Mutating a nanobody against a colicin E3-like ribonuclease domain

The target is a colicin E3-like ribonuclease domain-containing protein: MYKKDPEVQSHGHKQPPKFLPGFPDAKVVRGKTPYPGGKRKRWEMPDGKFLEWDYMHGEVEMYNKNGNHLGAFDPNKGEKVKNAKKDRNIKKYL

The starting binder is a nanobody, numbered sequentially along its chain: QVQLVESGGGLVQVGGSLRLSCVVSGSDFSRAVVGWYRQAPGKRREMVADIFSDDVLDYAGSVKGRFTISRDNAKKTSYLQMNNVKPEDTGVYYCRLQFRGTYWGQGTQVTVSS

Modelled complex:
Amino acid sequence: MYKKDPEVQSHGHKQPPKFLPGFPDAKVVRGKTPYPGGKRKRWEMPDGKFLEWDYMHGEVEMYNKNGNHLGAFDPNKGEKVKNAKKDRNIKKYL
Amino acid sequence: QVQLVESGGGLVQVGGSLRLSCVVSGSDFSRAVVGWYRQAPGKRREMVADIFSDDVLDYAGSVKGRFTISRDNAKKTSYLQMNNVKPEDTGVYYCRLQFRGTYWGQGTQVTVSS
């Protein structure tokens, strides 16, 4: 059988880390948002916000408690790296 | 080492205005998300407003148009301007800072009376 080339990926393959140095008090919660590999890994912040792993870019997408998108953040530095997208939300998957 | 100190709470009449301040020390304030949260007796703490490092704002629907969050990075201070206050705005208001952890102040009481 042919081995999969580890440098070539046909979809988002950046695996979520065990913990987020930029968000050390985030807690893993049950994932609910579908993606081709199952359910996106999700954390909940102490203030009620959610983070979801972006398998394509290796970032965390932040959502408020109502599911509205607040931007993308670097998981290690804890800094905002992309603006919120108005039409992105996880309201169906809270 | 991170400290948040709220001030400006007190008694305010319905329809009145009040300004809260939060002075932050021991953190990289300019990179942080700064927010105001509130807790009324017998209720859960709820988000009121957040201001992001790029000055993007997010408000709870119940306060939009009446409250304004702002920040002064030079003074490491966030403000919450509360206008046209209502009885349901009564509660303890907490400053919150998020940058490599979540940090809370001790809270300042706001009481709205007729």

All structures and binding effects described here are predicted by computer, not measured in a laboratory.

True or false: the variant with binder phenylalanine 52 to methionine and glycine 101 to arginine binds less tightly than the starting design.

Prediction: True, far less tightly, so the starting design remains the incumbent, the best so far. Binder Phe52 in CDR2 rests against target Met62, Leu70 and Phe73, while binder Gly101 in CDR3 only grazes the target. The variant cannot be placed reliably. Losing the ring or adding a bulky arginine could be responsible.

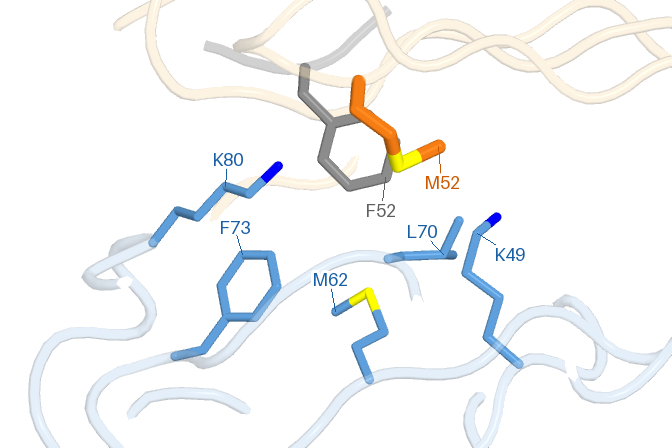
Phenylalanine 52 (gray) to methionine (orange), with target Lys49, Met62, Leu70, Phe73 and Lys80 in blue. Dashes in these pictures mark polar contacts in a single prediction; only those that persist from model to model count as bonds in the text.

Does binding survive the mutation of binder arginine 100 to tryptophan intact?

Prediction: No, it weakens greatly. This CDR3 arginine lies against target Gly22 and Lys77 and hydrogen bonds to the Lys77 backbone. With tryptophan, no dependable binding mode emerges, perhaps because a rigid ring cannot reproduce that bond.

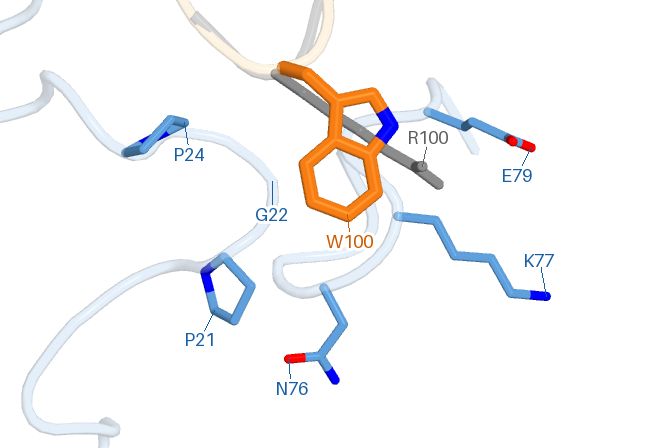
Arginine 100 to tryptophan, overlaid on the incumbent's pose, near target Gly22 and Lys77.

Would you keep or drop the variant with binder phenylalanine 52 to threonine and threonine 102 to glycine?

Prediction: Drop it; binding suffers badly, and the binder's placement becomes uncertain. The mutations remove both the ring covering the target's hydrophobic patch and the side chain of binder Thr102 in CDR3, a residue that hydrogen bonds to target Asp25 and touches Pro46. Either loss could matter.

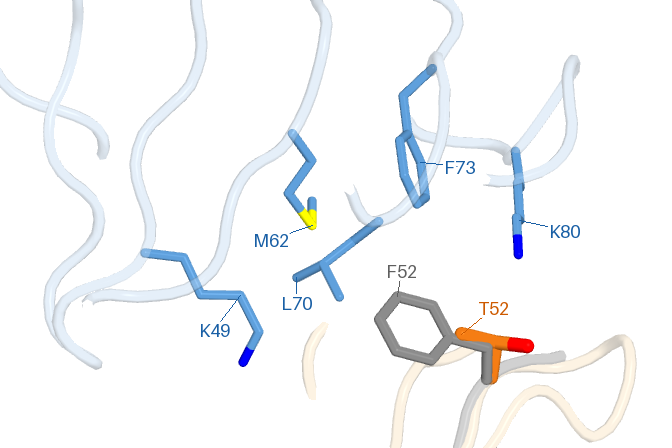
Phenylalanine 52 to threonine, overlaid on the incumbent's pose, near target Met62, Leu70 and Phe73.

Does the variant with binder aspartate 28 to isoleucine bind less or more avidly than the incumbent?

Prediction: More avidly, and it becomes the incumbent. Neither residue at this CDR1 position makes lasting contact with the target. Elsewhere, binder Asp58 and Phe99 settle against target Asn64 and Glu79, respectively, while binder Tyr37 and Thr102 each lose a hydrogen bond. These mixed shifts do not explain the gain.

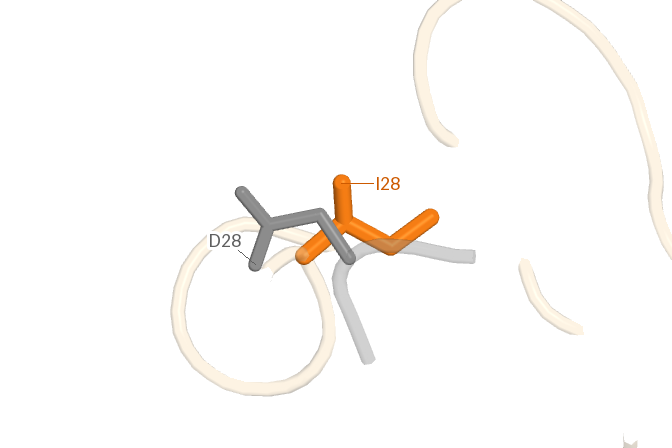
Aspartate 28 to isoleucine, with no target residue close enough to draw.

Does mutating binder aspartate 50 to serine and phenylalanine 99 to leucine reduce affinity for the target?

Prediction: Yes, sharply, leaving no trustworthy model of the complex. Binder Asp50 in CDR2 forms a salt bridge with target Lys49, and binder Phe99 in CDR3 leans on target Glu79. Serine lacks the charge and leucine the flat ring, but their effects cannot be separated.

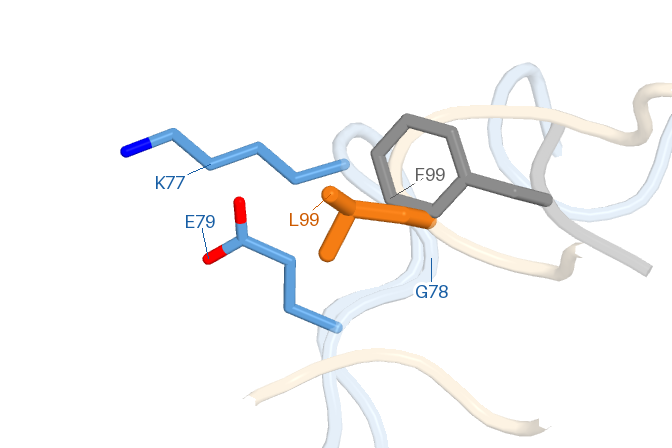
Phenylalanine 99 to leucine, with target Lys77, Gly78 and Glu79.

True or false: the variant with binder aspartate 54 to glutamate binds less tightly than the incumbent.

Prediction: True, much less tightly. This CDR2 aspartate sits against target Lys80 and pairs with its charge. Glutamate is also negative, yet the variant finds no convincing fit, which suggests that side-chain length matters here.

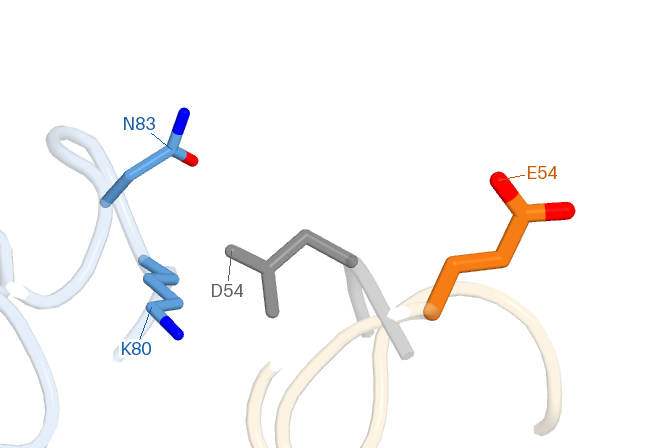
Aspartate 54 to glutamate, overlaid on the incumbent's pose, with target Lys80 and Asn83.

Does binding survive the mutation of binder arginine 31 to glutamate intact?

Prediction: No, it weakens severely, and the bound arrangement is uncertain. This CDR1 arginine makes a salt bridge with target Glu79, so reversing its charge probably turns attraction into repulsion.

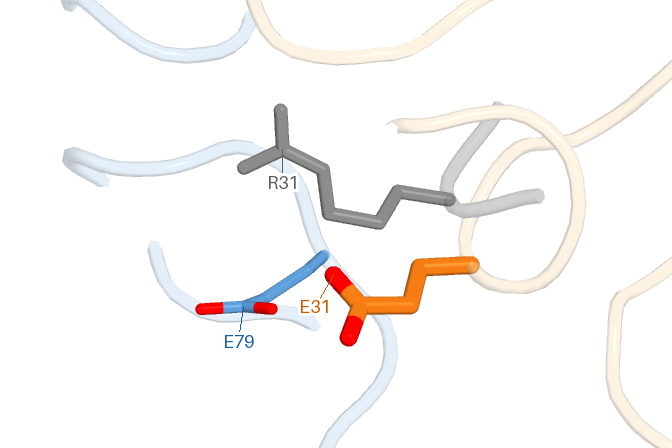
Arginine 31 to glutamate, with target Glu79.

Would you keep or drop the variant with binder aspartate 58 to glutamine and phenylalanine 99 to histidine?

Prediction: Drop it; binding suffers greatly. Binder Asp58 in CDR2 hydrogen bonds to target Asn64 and touches Leu70, while binder Phe99 meets target Glu79. The variant has no reliable placement. The longer glutamine may disrupt the bond, or the smaller, more polar histidine may pack poorly.

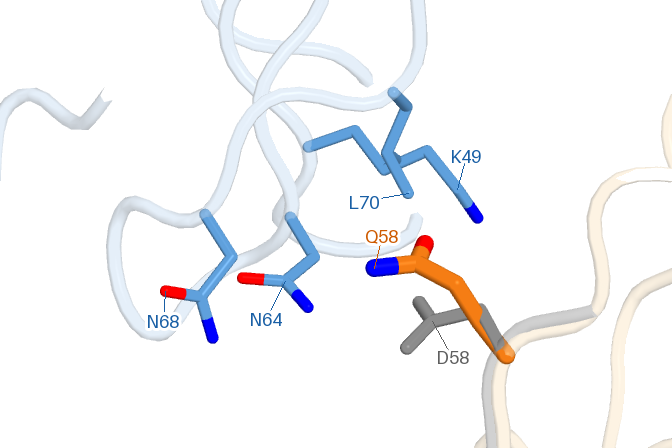
Aspartate 58 to glutamine, overlaid on the incumbent's pose, near target Asn64 and Leu70.

With Ile28 now in the binder, does the arginine 100 to tryptophan variant bind less or more avidly than the incumbent?

Prediction: Far less avidly. In this incumbent, binder Arg100 hydrogen bonds to the backbones of target Gly22 and Lys77. Tryptophan again yields no credible complex, suggesting that this site suits a slender, flexible hydrogen-bond donor.

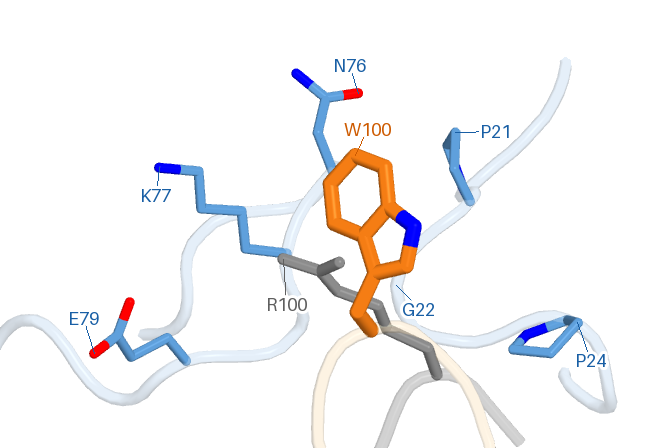
Arginine 100 to tryptophan, near target Gly22, Pro24 and Lys77.

Does mutating binder valine 56 to leucine reduce affinity for the target?

Prediction: No, it raises it greatly, and the new incumbent carries Ile28 and Leu56. Valine at this CDR2 position only brushes target Lys80 and Ala84, whereas leucine nestles against target Leu70 and Ala84. Its extra carbon probably gives it the reach to bury this nonpolar surface.

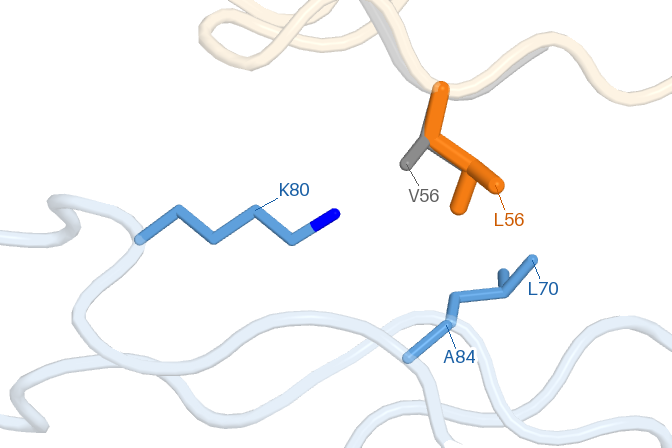
Valine 56 to leucine, with target Leu70, Lys80 and Ala84.

True or false: the variant with binder arginine 96 to histidine binds less tightly than the incumbent.

Prediction: False; binding is roughly equal, and the incumbent stays. This CDR3 arginine forms a salt bridge with target Asp47 but lies near the positive target Lys49. Histidine still touches Asp47 and hydrogen bonds to it. Reduced repulsion may offset the lost bridge.

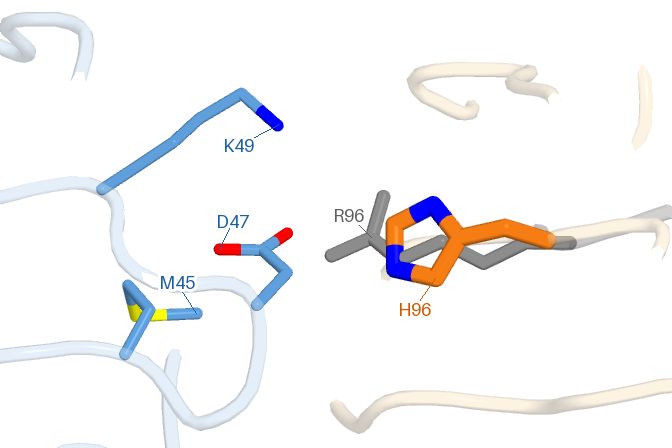
Arginine 96 to histidine, with target Met45, Asp47 and Lys49.

Does binding survive the mutation of binder threonine 102 to glutamine intact?

Prediction: Yes, essentially intact, though the mutation is not carried forward. Threonine hydrogen bonds to target Asp25, and glutamine bonds to target Asp47 instead, apparently an even trade of acidic partners.

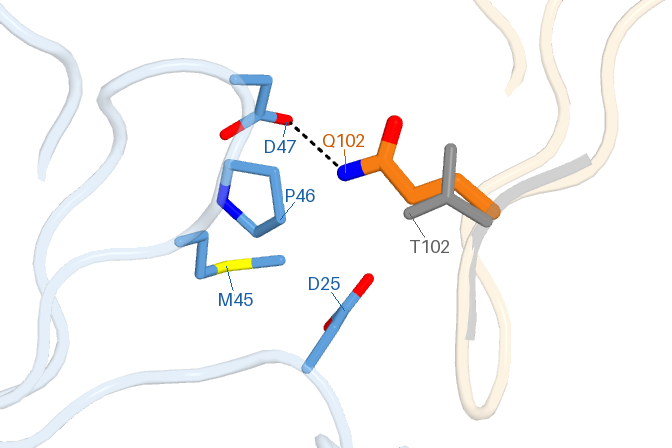
Threonine 102 to glutamine, with target Asp25, Met45, Pro46 and Asp47.

Would you keep or drop the variant with binder leucine 56 to arginine and arginine 100 to lysine?

Prediction: Drop it; binding suffers heavily, with no clear bound position. Arginine brings a charge to where leucine meets the nonpolar target Leu70 and Ala84. Lysine stays positive but may miss the hydrogen bond to the target's Lys77 backbone. Neither mutation can be blamed alone.

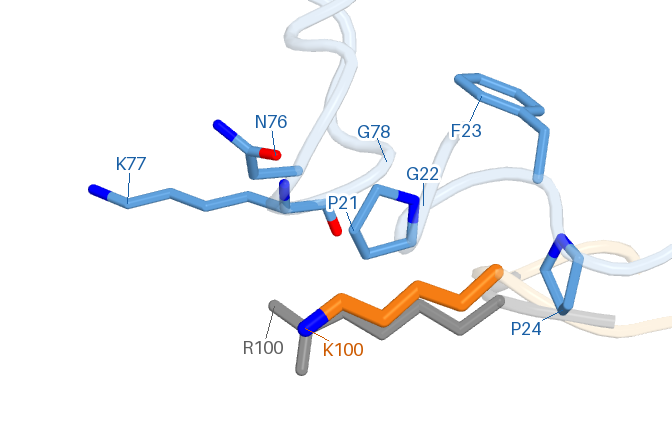
Arginine 100 to lysine, overlaid on the incumbent's pose, near target Gly22 and Lys77.

Does the variant with binder glycine 101 to serine bind less or more avidly than the incumbent?

Prediction: Less avidly. Glycine skims target Gly22, Pro24 and Asp25, and serine skims only Pro24. Such faint contacts explain little, though CDR3 may need glycine's backbone freedom.

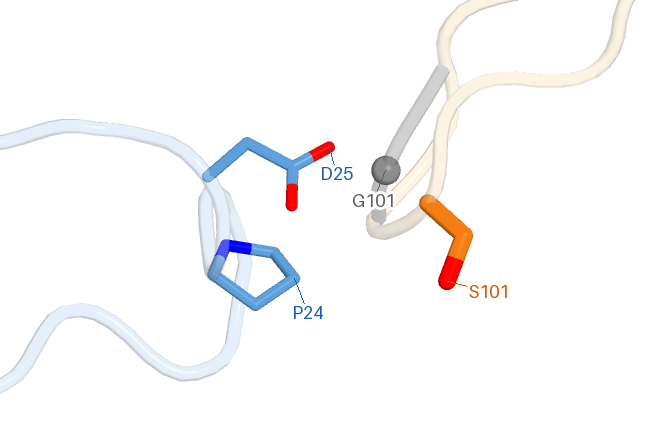
Glycine 101 to serine, with target Pro24 and Asp25.

Does mutating binder aspartate 50 to glutamate and glutamine 98 to leucine reduce affinity for the target?

Prediction: No, it raises it, and both mutations join the incumbent. Binder Glu50 keeps the salt bridge to target Lys49, although it sits near the negative target Asp47. In CDR3, binder Gln98 contacts target Phe23 and Met45, while leucine contacts only Met45. A nonpolar partner may suit that methionine better, but the gain cannot be assigned to either mutation.

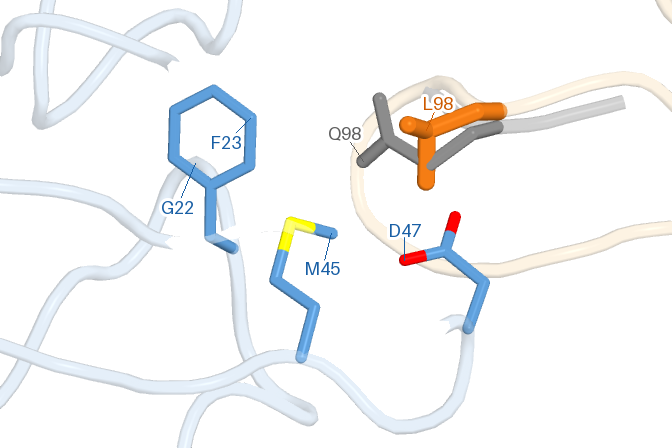
Glutamine 98 to leucine, with target Gly22, Phe23, Met45 and Asp47.

True or false: the variant with binder leucine 56 to proline binds less tightly than the incumbent.

Prediction: True, far less tightly. Proline gives up leucine's contacts with target Leu70 and Ala84, and binder Phe52 also loses target Met62 and Leu70. The short, rigid residue probably distorts CDR2 as well as falling short of the target.

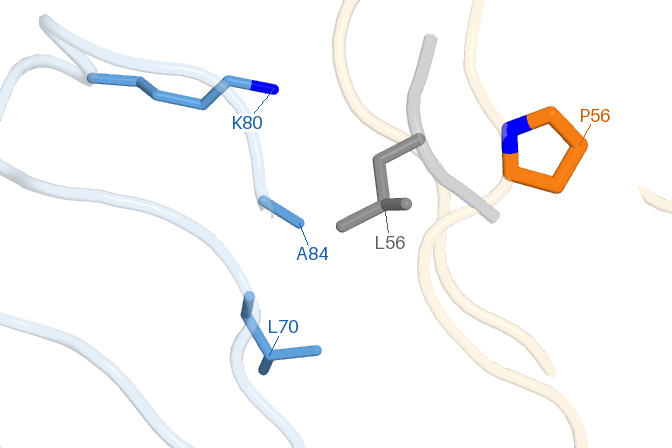
Leucine 56 to proline, with target Leu70, Lys80 and Ala84.

The best design overall combines aspartate 28 to isoleucine, aspartate 50 to glutamate, valine 56 to leucine and glutamine 98 to leucine. It is predicted to bind far better than the starting design, with a confidently modelled interface.

Its sequence is: QVQLVESGGGLVQVGGSLRLSCVVSGSIFSRAVVGWYRQAPGKRREMVAEIFSDDLLDYAGSVKGRFTISRDNAKKTSYLQMNNVKPEDTGVYYCRLLFRGTYWGQGTQVTVSS

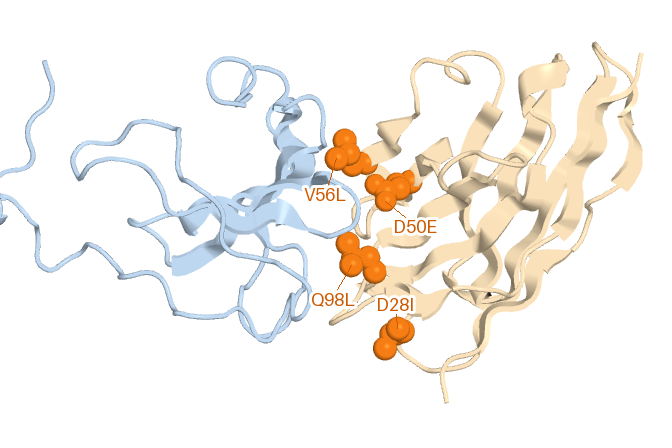
The final complex, with the target pale blue, the binder pale orange and the mutated side chains as orange spheres.

Against this target, the predictions favor a hydrophobic center ringed by matched polar contacts. They favor aromatic binder Phe52 over target Met62, Leu70 and Phe73, and a nonpolar residue at binder position 56 long enough to reach target Leu70 and Ala84, as leucine is. Around these, they favor binder Arg31 opposite target Glu79, binder Asp54 opposite target Lys80, and binder Arg100 at the target's Lys77 backbone.

Support for binder Glu50, Asp58, Leu98 and Phe99, facing target Lys49, Asn64, Met45 and Glu79 respectively, comes only from paired mutations. Binder Ile28 helps without steady contact, while position 96 tolerates histidine and position 102 glutamine. In the binder, the predictions argue against reversing the charge at 31, lengthening the acid at 54, or placing proline at 56, tryptophan at 100 or serine at 101.